# Editing a minibinder against transcription termination factor 3

The target is mitochondrial transcription termination factor 3 from flowering plants (Mesangiospermae), possibly just one domain of it. The binder is a helical miniprotein of 93 residues.

Target sequence: MGMNQNDFGTMVYDYPKILGYFSFEKMEKKTNYLKEFGLSTEDVGRLLAFKPHLMGCSIEERWKPLVKYFYYLGISKEGMKRILVVKPILYCTDLEKTIAPKVRFFQDMGIPNEAIGNMLVKFPPLLTNSLYKKI

Starting binder: QSRLIERLEILLKRAPNYSSELAELVQILLDYAEKFPDSPRVRDFVEIFLEAIEEEIDEIEEDEEEDDEDDEEDLYDALKEIATALRSYIESQ

The predicted pose of the binder on its target:
């Protein structure tokens, strides 16, 4: 167990609405995973509160495959932290329907994977879907 | 001799005043458009880039509580200029 009582109390005090979306066990698992990327307890609480419905995605079914895909693009752990801080919605974005097709478009243009990864780290919105442009 | 190429070259001359990240993305689009001027993928790339820029502009405009930070104003101005050039290209097609 990586999360202590002070961490949990601080997160709930600062971001009380996360209690409506996360059990203590879920919060502990999410916190431990996010701290692997160097986020503070305050950063984790803010992130989970930002879009709690969207951030409730499964670590095993959603986040880990995306992290593996980002490593495939040559993105470092520090780059993944930047993406997570700048555009957390990417971790709830559909890999197969949204991210991978855009990456394939750039690959077909002849842009190498490492350069695509650098583009994403430098401008994370490039690979998001647009909820307002959805028909 | 694309109008897109001309506008992107002008933006790149101004890019050292904005953000190296945005300048790098504009350069990639420019390189592709110069190499393949008739490719329909130029329009697709422009649309992807414009969509991402407009989302970021909208996000900055929604976060007006931090409008006294000069760095965000420089990024905002750069995003608006790039969006104007890309939108003009799309509308001319």
């Amino acid at each position: 167990m990586g999360m202590n009582q002070n961490d949990f109390g601080t997160m709930v005090y600062d971001y009380p609405k996360i209690l409506g979306y996360f059990s203590f066990e879920k919060m502990e698992k999410k916190t431990n995973y996010l701290k692997e990327f160097g986020l503070s307890t305050e950063d984790v609480g803010r992130l989970l509160a930002f879009k709690p419905h969207l951030m409730g995605c499964s670590i095993e079914e959603r986040w880990k495959p995306l992290v593996k895909y980002f490593y495939y693009l040559g993105i470092s752990k520090e780059g993944m932290k930047r993406i997570l801080v700048v555009k957390p919605i990417l971790y709830c974005t559909d890999l197969e329907k949204t991210i991978a097709p855009k990456v394939r478009f750039f690959q077909d243009m002849g842009i190498p994977n490492e350069a695509i990864g650098n583009m994403l780290v430098k401008f994370p919105p490039l690979l998001t879907n647009s909820l307002y442009k959805k028909i | 001799q694309s109008r897109l190429i001309e506008r992107l070259e002008i933006l790149l001359k101004r890019a050292p005043n904005y953000s190296s990240e945005l300048a790098e993305l504009v350069q990639i689009l420019l390189d592709y458009a110069e190499k393949f001027p008739d490719s329909p993928r130029v329009r697709d790339f422009v649309e992807i880039f414009l969509e991402a820029i407009e989302e970021e502009i909208d996000e900055i405009e929604e976060d007006e509580e931090e409008d006294d930070e000069d760095d965000e104003e420089d990024l905002y101005d750069a995003l608006k200029e790039i969006a104007t050039a890309l939108r003009s290209y799309i509308e001319s097609q």

The site is a largely helical surface where the target's hydrophobic Phe105, Phe106, Met109, Met119, Phe123 and Leu126 are accompanied by charged Lys87 and Lys122. The binder meets it mainly with helices 2 and 3.

All structures and binding changes here are computed, not measured in a laboratory. Each design is compared with the parent sequence, meaning the best one so far.

## Design 1: Asp44Ala

Binder Asp44, in helix 3, rests against target Phe105. Per the model, Asp44Ala probably does not alter affinity, so the parent stays. Alanine touches the same ring, suggesting that the carboxylate adds little.

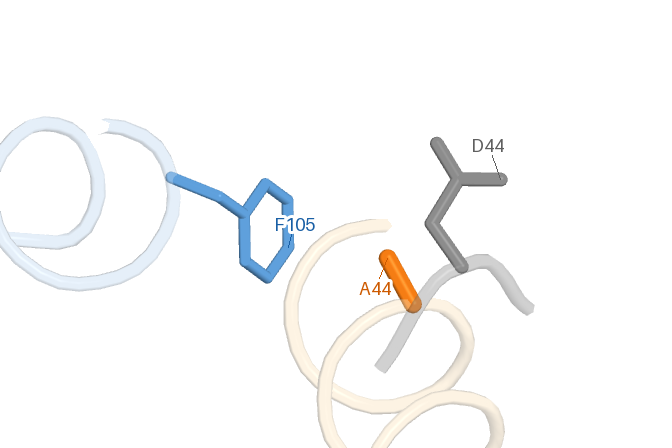
Asp44Ala beside target Phe105, with the old side chain gray, the new one orange and target residues blue. Here and below, any dashes link polar atoms that lie close in one sampled model; the description keeps to bonds found in a majority of the models.

## Design 2: Arg41His

Binder Arg41, in helix 3, hydrogen-bonds to the backbone of target Asp108. The Arg41His variant is predicted to associate about as readily as the parent and is not kept. Histidine gives up that bond and lies against target Met109, perhaps an even trade.

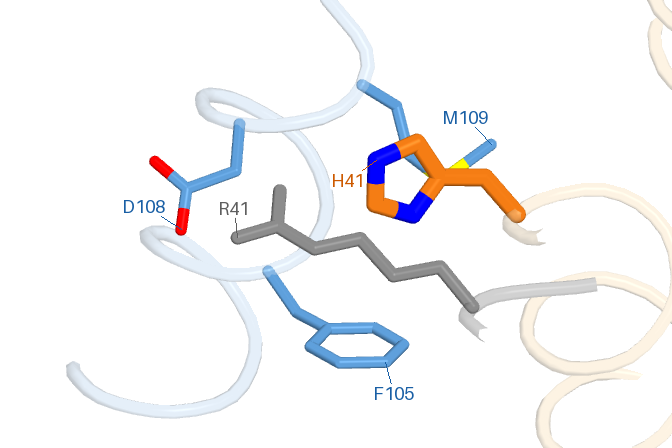
Arg41His with target Phe105, Asp108 and Met109.

## Design 3: Leu25Ala, Ile48Val, Phe49Trp

Binder Leu25, in helix 2, contacts target Met119 and Phe123. In helix 3, Ile48 meets target Phe105, while Phe49 only grazes target Leu126. Following these edits, the binder is predicted to bind more strongly, and it becomes the parent sequence.

Trp49 spans target Met119, Phe123 and Leu126, Val48 reaches both Phe105 and Phe106, and Ala25 touches Lys122. The larger ring plausibly takes over hydrophobic surface that leucine vacates, though no edit can be credited alone.

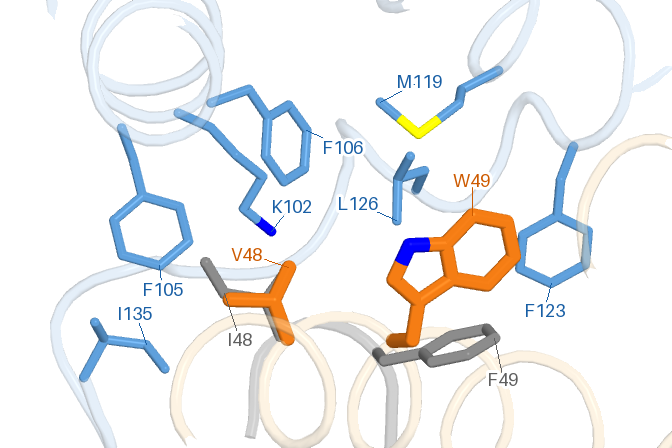
Ile48Val and Phe49Trp among target Phe105, Phe106, Met119, Phe123 and Leu126.

## Design 4: Leu22Trp, Glu56Leu

Binder Leu22, in helix 2, leans on target Phe123. Glu56, in helix 3, forms a salt bridge with target Lys87 and touches Pro125. My guess from the prediction is that this pair greatly weakens binding, so the parent stands.

The model cannot place the binder reliably. Leucine has no charge to pair with lysine, and tryptophan may crowd the interface.

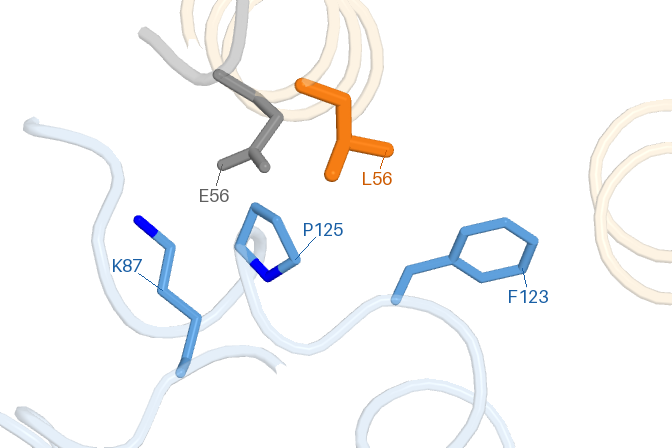
Glu56Leu near target Lys87, Phe123 and Pro125.

## Design 5: Asp44Ser, Glu51Ala, Ala52Glu, Glu59Arg

Along binder helix 3, Asp44 contacts target Phe105, Glu51 brushes target Ser130, Lys133 and Lys134, Ala52 meets target Leu126, and Glu59 pairs with target Lys87. This set is worth a look because it sharply impairs predicted binding, and it is dropped.

No dependable complex emerges. Glu52 would press a charge against hydrophobic surface and Arg59 would face a like charge, so either could be responsible.

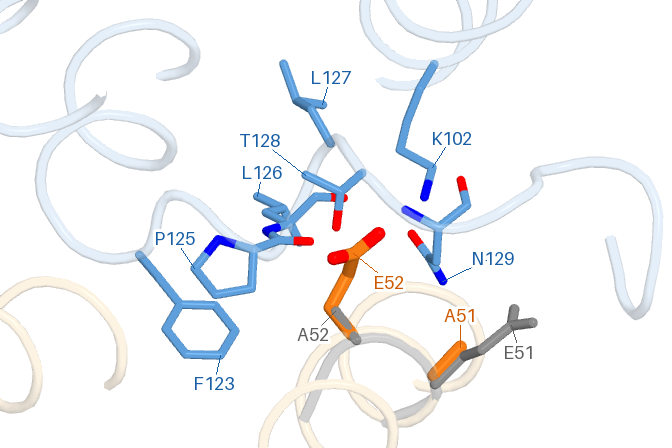
Ala52Glu and Glu51Ala laid onto the earlier design's pose, near target Phe123, Pro125, Leu126 and Asn129.

## Design 6: Glu24Gly, Ala25Gly, Glu56Met

Binder Glu24 and Ala25 both touch target Lys122, the glutamate through a salt bridge, while Glu56 pairs with target Lys87. Per the model, these edits probably lower affinity a great deal, and they are discarded.

The binder's position is uncertain. Two acidic partners for lysines are gone, and consecutive glycines may loosen helix 2.

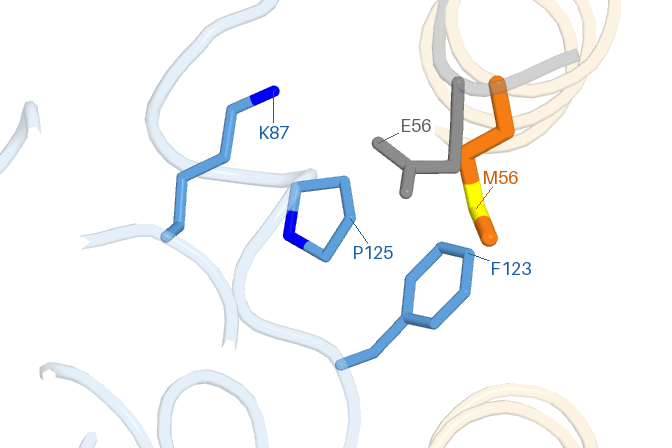
Glu56Met with target Lys87, Phe123 and Pro125.

## Design 7: Glu47Arg, Glu51Asp, Glu55Lys, Glu56Gln

In binder helix 3, Glu47 and Glu51 skim target Lys134, Glu55 has no stable partner, and Glu56 bridges to target Lys87. The variant is predicted to associate far less readily than the parent, which remains.

There is no trustworthy arrangement to inspect. The helix becomes much less negative beside several target lysines, and glutamine, although shaped like glutamate, cannot form a salt bridge.

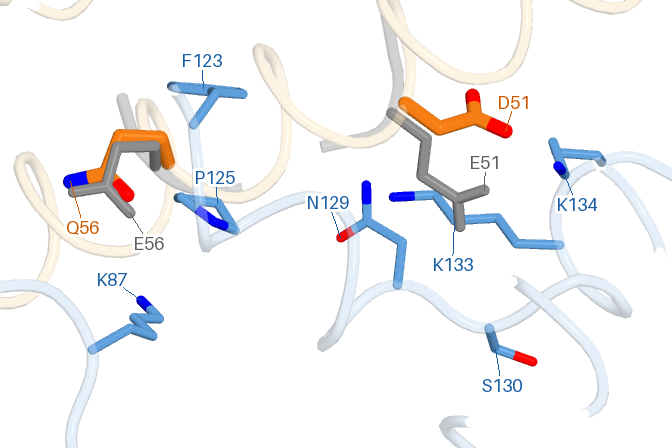
Glu51Asp and Glu56Gln near target Lys87, Pro125, Lys133 and Lys134.

## Design 8: Ala25Glu

Binder Ala25 sits against target Lys122. Following Ala25Glu, the binder is expected to bind much more weakly, so alanine stays.

The model finds no convincing fit. A nearby lysine might seem to invite an acid, but leucine here contacted target Met119 and Phe123. Glutamate probably pushes its charge into that same nonpolar space.

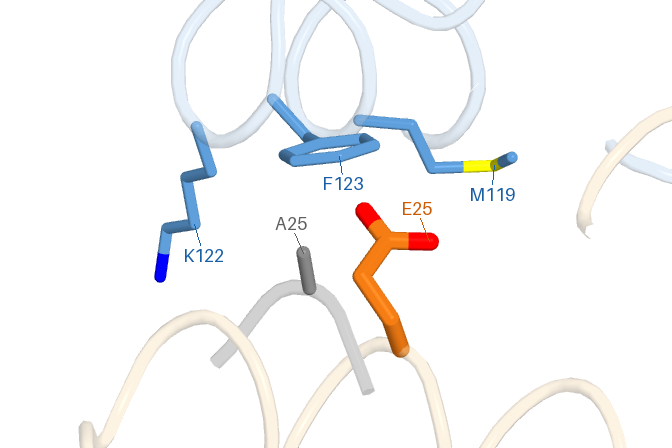
Ala25Glu beside target Met119, Lys122 and Phe123.

## Design 9: Glu21Leu, Glu51Asn, Glu59Arg

Binder Glu21, in helix 2, touches target Arg82 and Lys122. Glu51 lightly contacts target Lys133 and Lys134, and Glu59 pairs with target Lys87. Going by the model, my guess is that these edits weaken binding severely, and the parent is retained.

The placement is again unreliable. Three acids disappear near basic target residues, and Arg59 may repel Lys87.

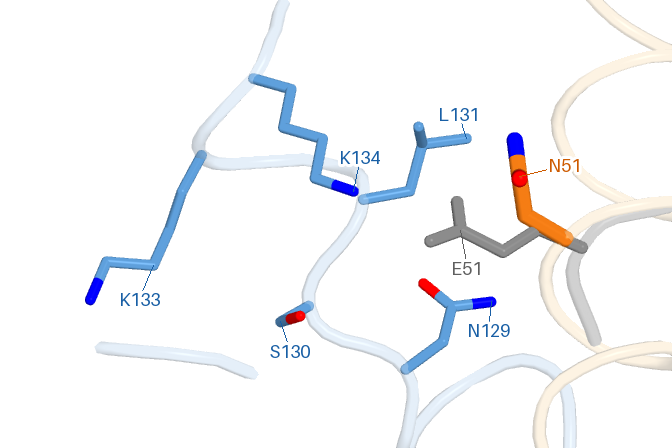
Glu51Asn near target Asn129, Ser130, Lys133 and Lys134.

## Design 10: Phe36Leu

Binder Phe36 lies in the loop between helices 2 and 3, without a lasting target contact. Phe36Leu merits a look because it improves predicted binding, and it joins the parent sequence.

Leu36 nestles against target Met109, while binder Tyr32 shifts from that methionine to target Pro112 and Ala115. The smaller, more flexible side chain may fit this hydrophobic edge better than a ring.

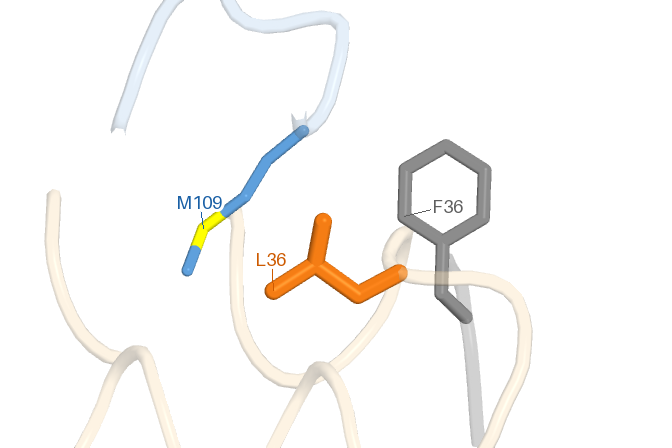
Phe36Leu next to target Met109.

## Design 11: Arg41His, Ile53Met

In this parent, binder Arg41 only brushes target Met109, and Ile53, in helix 3, contacts target Phe123. Per the model, the pair probably boosts affinity, and both edits are carried forward.

His41 settles on target Met109, Met53 stays on Phe123, and binder Tyr32 moves to target Met119. Unbranched methionine may adapt better to the aromatic ring. Arg41His was neutral alone, but in a different parent, so the credit remains uncertain.

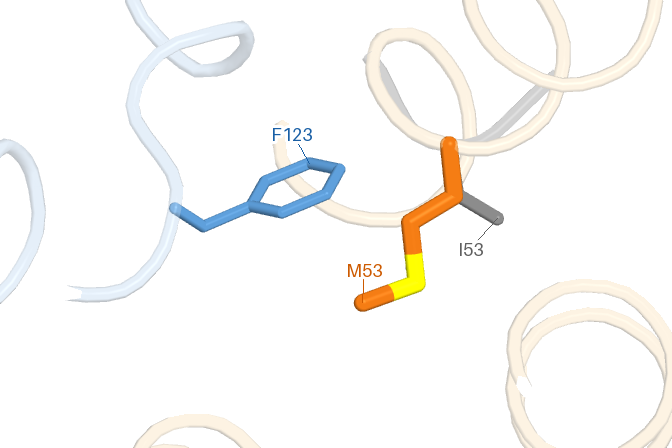
Ile53Met against target Phe123.

## Design 12: Glu55Asp, Glu56Asp

Binder Glu55 now hydrogen-bonds to target Asn129, and Glu56 contacts target Lys87 and Pro125. The variant is predicted to associate much less readily than the parent and is set aside.

Asp55 touches target Asn129 without the hydrogen bond, while Asp56 keeps both contacts, including the salt bridge. These small changes do not explain so large a drop. Aspartate's shorter reach or poorer helix-forming tendency may contribute.

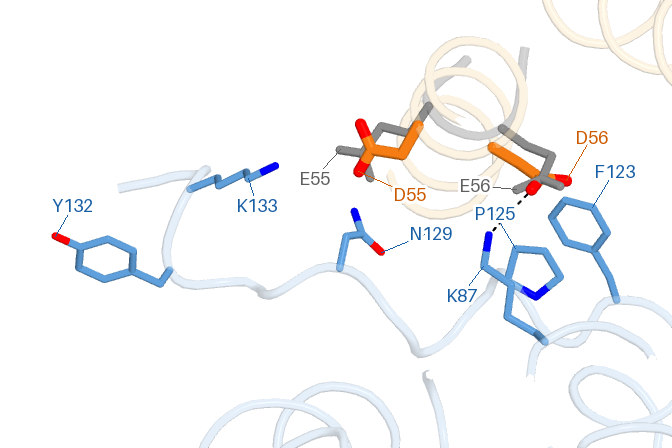
Glu56Asp and Glu55Asp with target Lys87, Pro125 and Asn129.

## Design 13: Asp44Ala, Glu55Ser, Asp58Glu

Binder Asp44 meets target Phe105, Glu55 bonds to target Asn129, and Asp58, also in helix 3, has no regular partner. Following these edits, modelled binding is about as strong as before, so the parent is unchanged.

Ala44 keeps its contact, while neither Ser55 nor Glu58 engages the target steadily. The hydrogen bond to target Asn129 therefore looks dispensable.

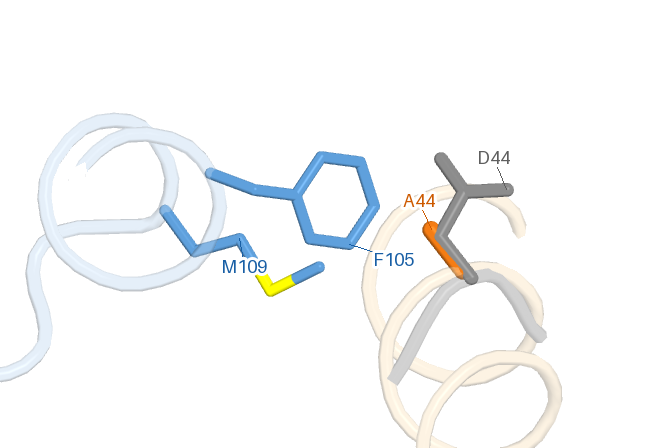
Asp44Ala near target Phe105 and Met109.

## Design 14: Glu55Asp, Glu56Asp, Glu59Asp, Gln93Asn

Binder Glu55 bonds to target Asn129, Glu56 and Glu59 share target Lys87, and the terminal Gln93 makes no consistent contact. My guess, based on the computation, is that these edits greatly weaken binding, and none is kept.

Asp55 only skims target Thr128 and Ser130, and Asn93 stays unengaged. Asp59 holds its salt bridge, whereas Asp56 retains just target Pro125. The Asp55 and Asp56 pair already produced a large predicted loss in design 12, making it the likely cause.

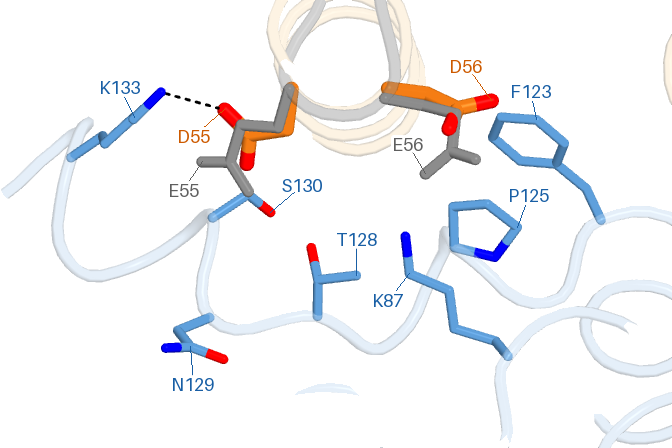
Glu56Asp and Glu55Asp near target Lys87, Pro125, Thr128 and Ser130.

## Design 15: Pro37Arg, Asp58Glu, Glu59Asp

Binder Pro37, in a loop, and Asp58 have no stable target partners, while Glu59 pairs with target Lys87. The set is instructive because it doesn't move predicted binding appreciably, leaving the parent in place.

Arg37 and Glu58 find no partners either, and Asp59 preserves the salt bridge. Charge seems to matter more than length at position 59.

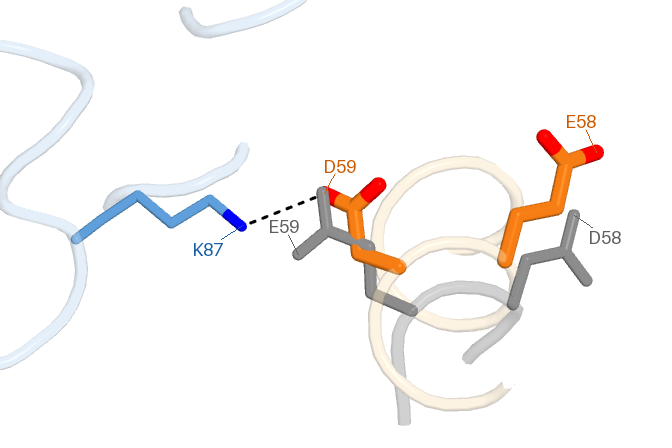
Glu59Asp and Asp58Glu with target Lys87.

## Design 16: Ile28Ala, Tyr32Gln, Asp58Glu, Leu75Tyr

In binder helix 2, Ile28 contacts target Asn118, Met119 and Lys122, and Tyr32 contacts target Ile111 and Met119. Asp58 and helix 4's Leu75 make no persistent contact. Per the model, these edits probably boost affinity, and all are adopted.

Ala28 keeps target Met119 and Lys122, Gln32 keeps both of tyrosine's partners, Tyr75 grazes target Phe123, and Glu58 remains free. Binder Ala25 gains target Phe123, Leu36 gains target Ile111, and Glu24 replaces Glu21 in pairing with target Arg82. Smaller side chains may let helix 2 sit closer, although the edits are not separated.

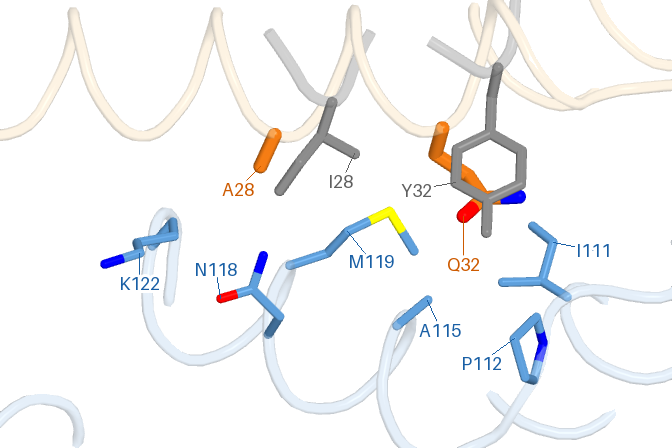
Tyr32Gln and Ile28Ala with target Ile111, Asn118, Met119 and Lys122.

## The overall best design

Design 16 is the best, with a confidently modelled interface and far better predicted binding than the start. It accumulates the edits of designs 3, 10, 11 and 16.

Final binder: QSRLIERLEILLKRAPNYSSELAEAVQALLDQAEKLPDSPHVRDFVEVWLEAMEEEIEEIEEDEEEDDEDDEEDYYDALKEIATALRSYIESQ

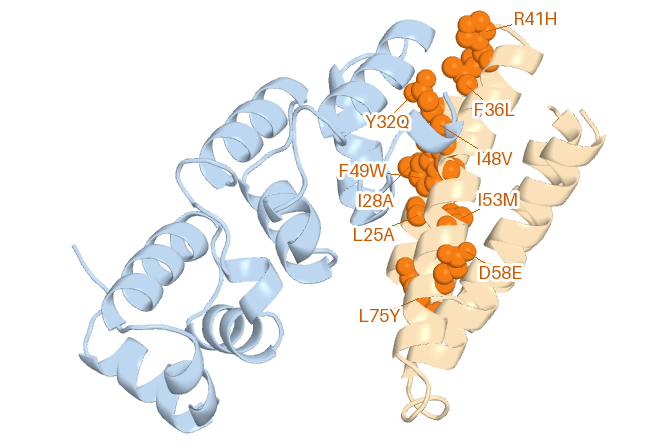
The final complex, with the target pale blue, the binder pale orange and side chains that differ from the start as orange spheres.

## What this target wants

The predictions favor a hydrophobic center. Binder Trp49 spans target Met119, Phe123 and Leu126, while Phe45 and Val48 cover the area around target Phe106. Binder Leu22, Met53 and Leu79 surround target Phe123, and Leu36 and His41 meet target Ile111 and Met109, respectively. Alanine suits binder positions 25, 28 and 52, and glutamine serves at 32.

At the rim, the predictions favor acids: binder Glu24 for target Arg82 and Lys122, and Glu56 with either acid at 59 for target Lys87. Every design replacing Glu56 or Glu51 fares far worse in the model, though always with other edits present. Binder positions 37, 44 and 58 appear tolerant.

The predictions argue against glutamate at binder position 25 and, less directly, against charge at 52, arginine at 59, paired aspartates at 55 and 56, and consecutive glycines in helix 2.